A minibinder against a cyclophilin-like domain, mutant by mutant

The starting design is a 63-residue minibinder that lays two helices against a cyclophilin TM1367-like domain-containing protein from Hyphomicrobiales. Every structure and change in binding described here comes from a computational model, not from an experiment.

The target sequence is: MKLILNMAGRDTCAIEIWEDRYPAVAEALRKILPVTSIAQHGKIVGDLLYFCLPVVMPNEKPQTLTEICKERRAAKGTAGGSVCFYGPRQQICIYYGDDVSPEPFELSYCGEIIEGATEMELAAVKTWTSPGVPLTLRLA

The starting binder is: MRRRLRDLSPELRKLYRELEELENAFPRLVIRFSNNPGDEELKEEIIEIAAAINEIIPKILRS

On the binder's first helix, F26, V30, I31, F33 and S34 cover target strand residues, including T36, I38, Q40, Y50 and C52. P37, in the loop that follows, rests on target T36. The second helix runs from target P134 and I38, past Q40 and P131, to target K43 and I44. Every mutation is in the binder and is made on the best design so far.

What does L42V do? Predicted affinity decreases sharply. Neither side chain has a steady hold on the target, so the contacts explain little, although binder K43 and I47 lose touch with target P134 and G132. Valine is less suited to helices than leucine and may unsettle the second helix.

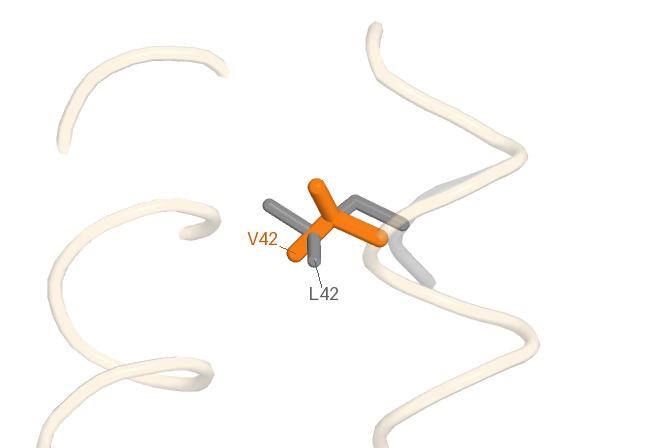
L42V, with no target residue near enough to draw; close-ups show the old side chain in gray, the new in orange and target residues in blue. Here and below, any dashes link polar atoms that lie close in one sampled model; the text goes by what most predictions agree on, which may be fewer bonds.

How does F26M+I46L fare? It underperforms badly in silico. The F26 ring lies against target Q40 and Y50, whereas methionine only grazes Q40 and C52, and binder I31 and S34 lose contacts too. L46 still meets target I38. Losing the broad aromatic surface is a plausible cause, but neither mutation is tested alone.

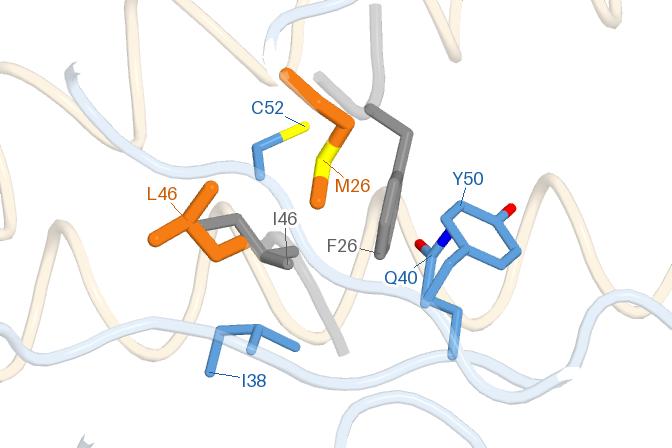
F26M+I46L with target I38, Q40, Y50 and C52.

What happens with I46A? It is predicted to be harmless. Alanine hardly reaches target I38, but binder V30 now settles against target S37 and I38, perhaps making up for the missing bulk.

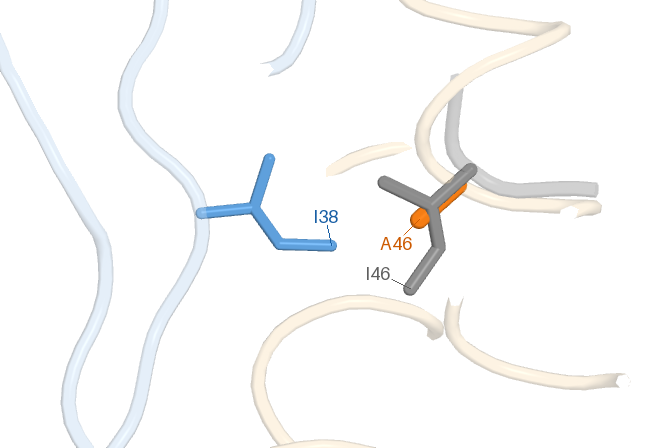
I46A beside target I38.

What is the effect of A50L? Predicted affinity decreases. Leucine keeps alanine's contact with target P131 and leans on Q40, but the backbone hydrogen bond to Q40 disappears. The larger side chain probably holds the helix too far off the strand.

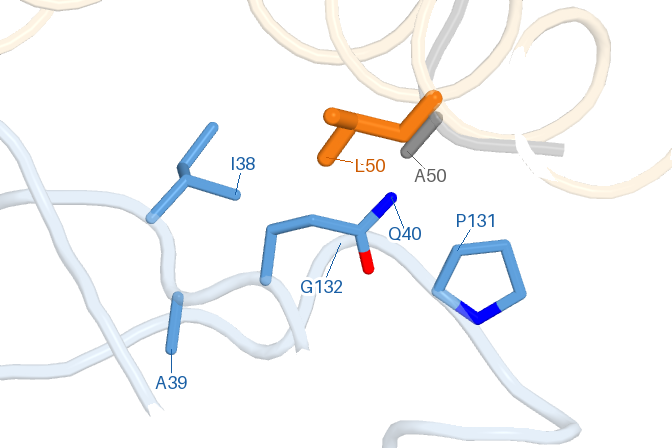
A50L among target I38, A39, Q40, P131 and G132.

How does E23R+I31V compare? The pair is predicted to be harmful. Position 23 goes from a glutamate skimming target R89 to an arginine pressed against that like charge, although binder E20 gains a salt bridge to R89. The shorter V31 keeps target P54 but gives up C52 and Q90. Either change could be responsible.

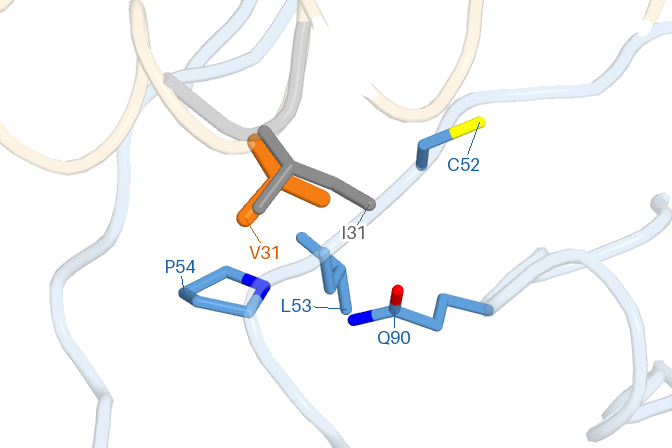
I31V with target C52, L53, P54 and Q90.

What about E23R alone? This mutant underperforms in silico, so the arginine is costly even without I31V. Both old and new side chains only brush target R89, but charges act at a distance, and repulsion is a reasonable inference.

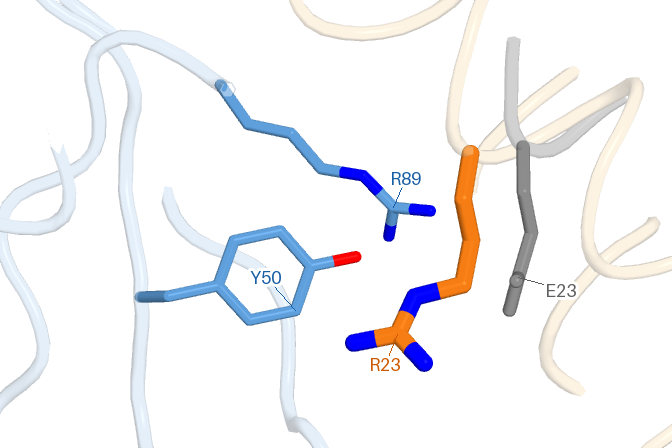
E23R near target Y50 and R89.

What does P37Q do? It is predicted to be very harmful. Proline rests on target T36, and with glutamine the model cannot place the binder with confidence. Proline's rigid ring may shape the turn between the helices, though there are no reliable new contacts to check this against.

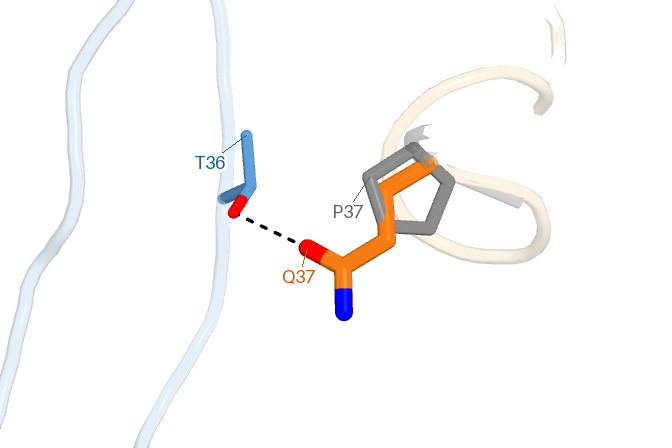
P37Q beside target T36.

How does P27R+S34T fare? Predicted affinity increases, and this becomes the best design so far. Where proline scarcely reaches target C52 and R89, the long arginine lies against both, despite sharing R89's charge. Threonine gives up serine's hydrogen bond to the target T36 backbone, keeps P54 and adds V35 and S37. Binder E23 also gains a hydrogen bond to target Y50. Fuller packing or the removal of a mid-helix proline may help, but the credit cannot be divided.

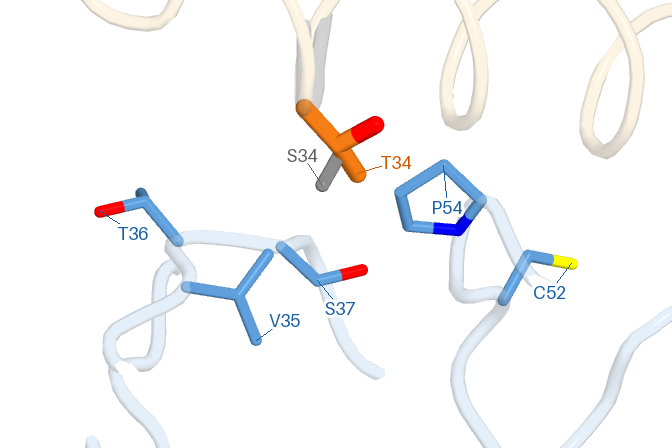
S34T with target V35, T36, S37, C52 and P54.

What happens with F33I? Predicted affinity falls steeply. Phenylalanine spans target T36 and I38, while isoleucine reaches only I38. New contacts from binder V30 and I31 do not compensate, suggesting that this stretch of strand needs the ring's breadth.

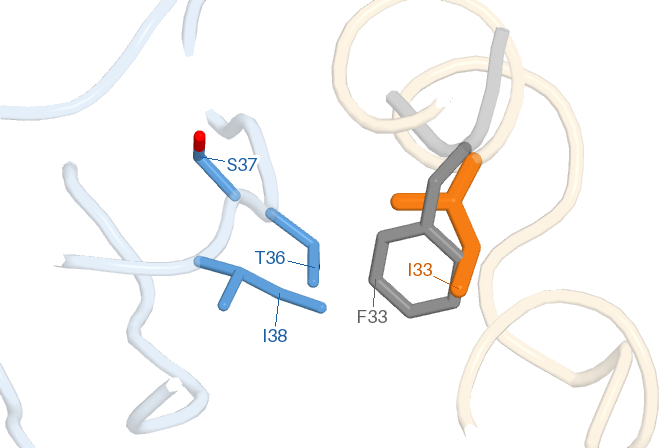
F33I with target T36, S37 and I38.

What is the effect of I57Q? The mutant outperforms in silico and is carried forward. Isoleucine simply lies against target K43 and I44. Glutamine keeps that packing and adds hydrogen bonds to the backbone of target H41, K43 and I44. Its amide can both donate and accept, which likely suits the exposed backbone of this loop.

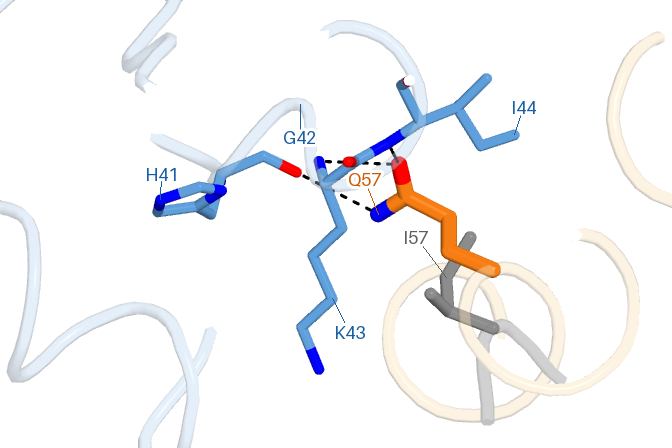
I57Q with target H41, G42, K43 and I44.

How does R2Y compare? Predicted affinity holds about level, and the mutation is not kept. Tyrosine loses arginine's packing against target E103 but retains the backbone hydrogen bond, and binder M1 gains one to the same residue. The side chain seems to matter little here.

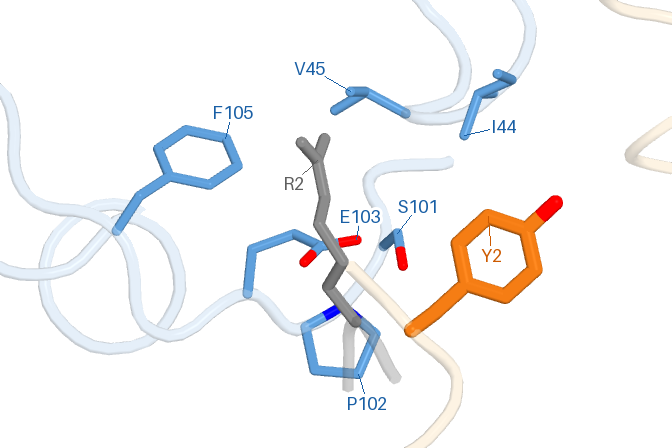
R2Y with target I44, V45, S101, P102, E103 and F105.

What does P58R do? It is predicted to be helpful and joins the best design so far. The contacts do not readily say why: proline packs against target K43, while arginine merely skims K43 and W128. Binder Q57 gains target G42, but N54 loses its hydrogen bond to the target W128 backbone. Removing a proline may let the second helix form more regularly.

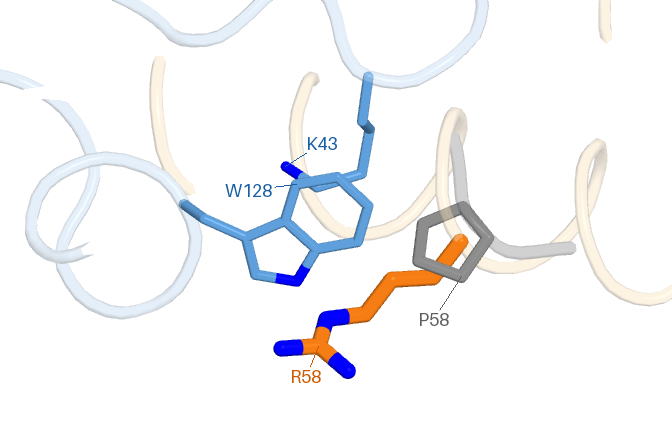
P58R near target K43 and W128.

What about M1E+N35Q? The pair is predicted to be harmless, but no better, and is set aside. The backbone hydrogen bonds from M1 to target S101 and E103 vanish, and Q35 only grazes target P54, where asparagine has no lasting contact. Both positions appear peripheral.

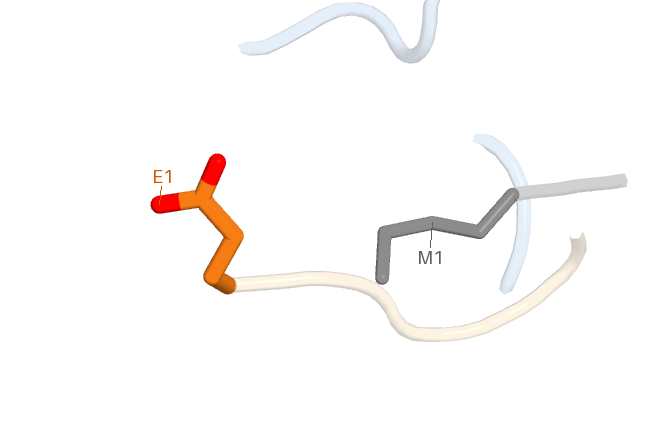
M1E, with the old binder laid onto the new pose and no target residue near enough to draw.

How does K43Y+A50S fare? It performs about the same in silico and is not adopted. Binder position 43 trades target P134 for I38. Serine keeps alanine's backbone hydrogen bond to target Q40 and its contact with P131, and adds hydrogen bonds to Q40 and the G132 backbone. These may merely replace bonds to water.

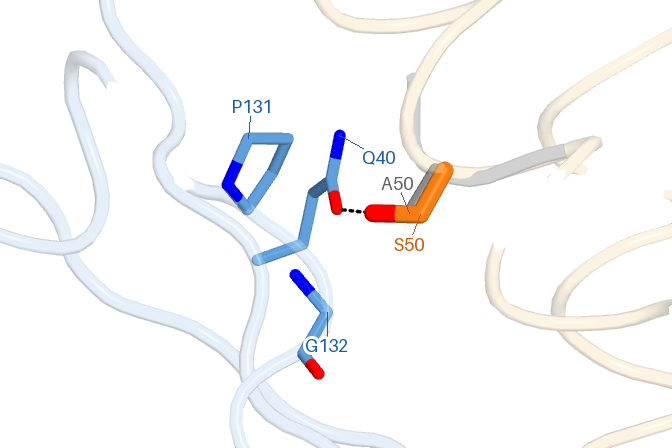
A50S with target Q40, P131 and G132.

What happens with M1E alone? Predicted affinity is essentially unchanged, so M1 stays. Glutamate just brushes target S101, and the backbone hydrogen bonds to S101 and E103 are lost again, suggesting that they contribute little.

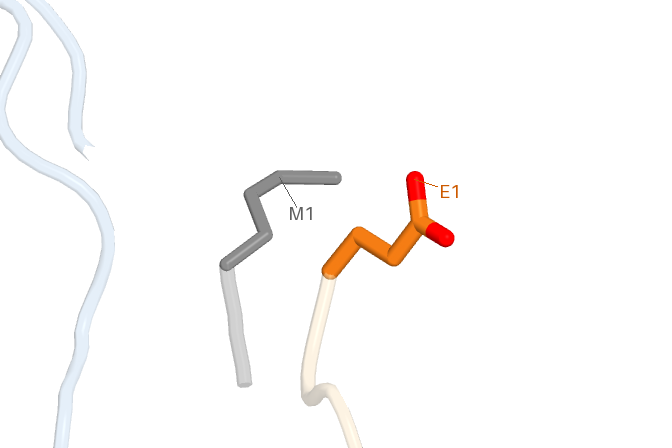
M1E alone, with the old binder laid onto the new pose and no target residue near enough to draw.

What is the effect of A50S alone? It is predicted to be harmless, with no gain to carry forward. Serine reproduces alanine's contacts with target Q40 and P131, this time without extra hydrogen bonds. Set beside A50L, this suggests that small size is what counts.

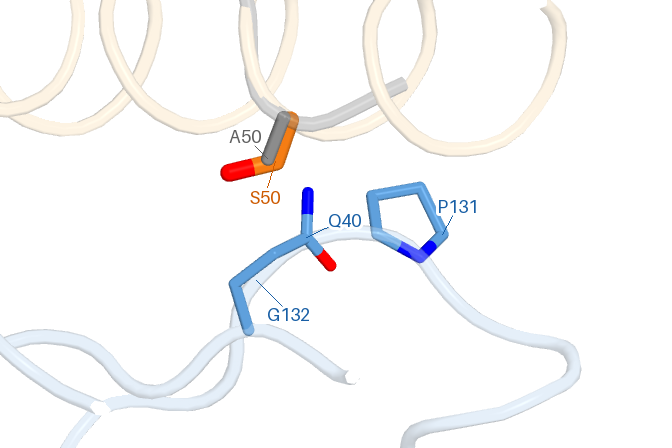
A50S alone with target Q40, P131 and G132.

How does I31Y+I46V compare? Predicted affinity decreases. I31 nestles against target C52, L53 and P54, whereas tyrosine keeps only P54, and binder T34 loses target S37. V46 still touches target I38. Since alanine was tolerated at 46 earlier, tyrosine is the likelier cause, though it is not tested alone.

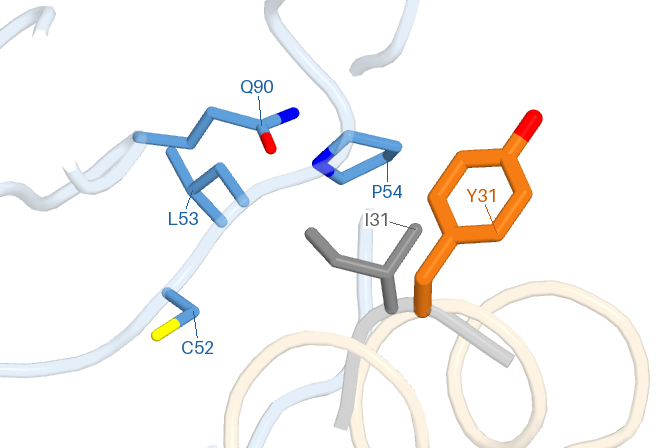
I31Y with target C52, L53, P54 and Q90.

The best design overall carries P27R+S34T+I57Q+P58R. It has a confidently modelled interface and far outperforms the start in silico.

Its sequence is: MRRRLRDLSPELRKLYRELEELENAFRRLVIRFTNNPGDEELKEEIIEIAAAINEIQRKILRS

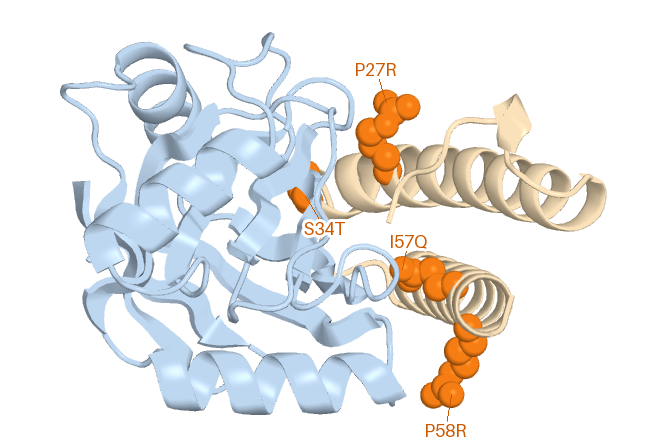
The final complex, with the target in pale blue, the binder in pale orange and side chains that differ from the start as orange spheres.

The predictions favor a binder whose first helix covers the target's strands with nonpolar side chains: phenylalanine at 33 over target T36 and I38, and probably phenylalanine at 26 by target Q40 and isoleucine at 31 by target C52 and P54. Arginine at 27 and threonine at 34 are favored as a pair. On the second helix, they favor a small residue at 50, close to target Q40, and glutamine at 57 to hydrogen bond with the backbone of the target's H41 to I44 stretch. Binder positions 1, 2, 35 and 43 look tolerant, and 46 accepts alanine.

The predictions argue against arginine at 23 near target R89, bulk at 50 and a smaller side chain at 33. They also favor keeping L42, although it makes no steady target contact. Proline is best judged by its setting: the model prefers to keep it in the loop at 37 and to replace it within the helix at 58.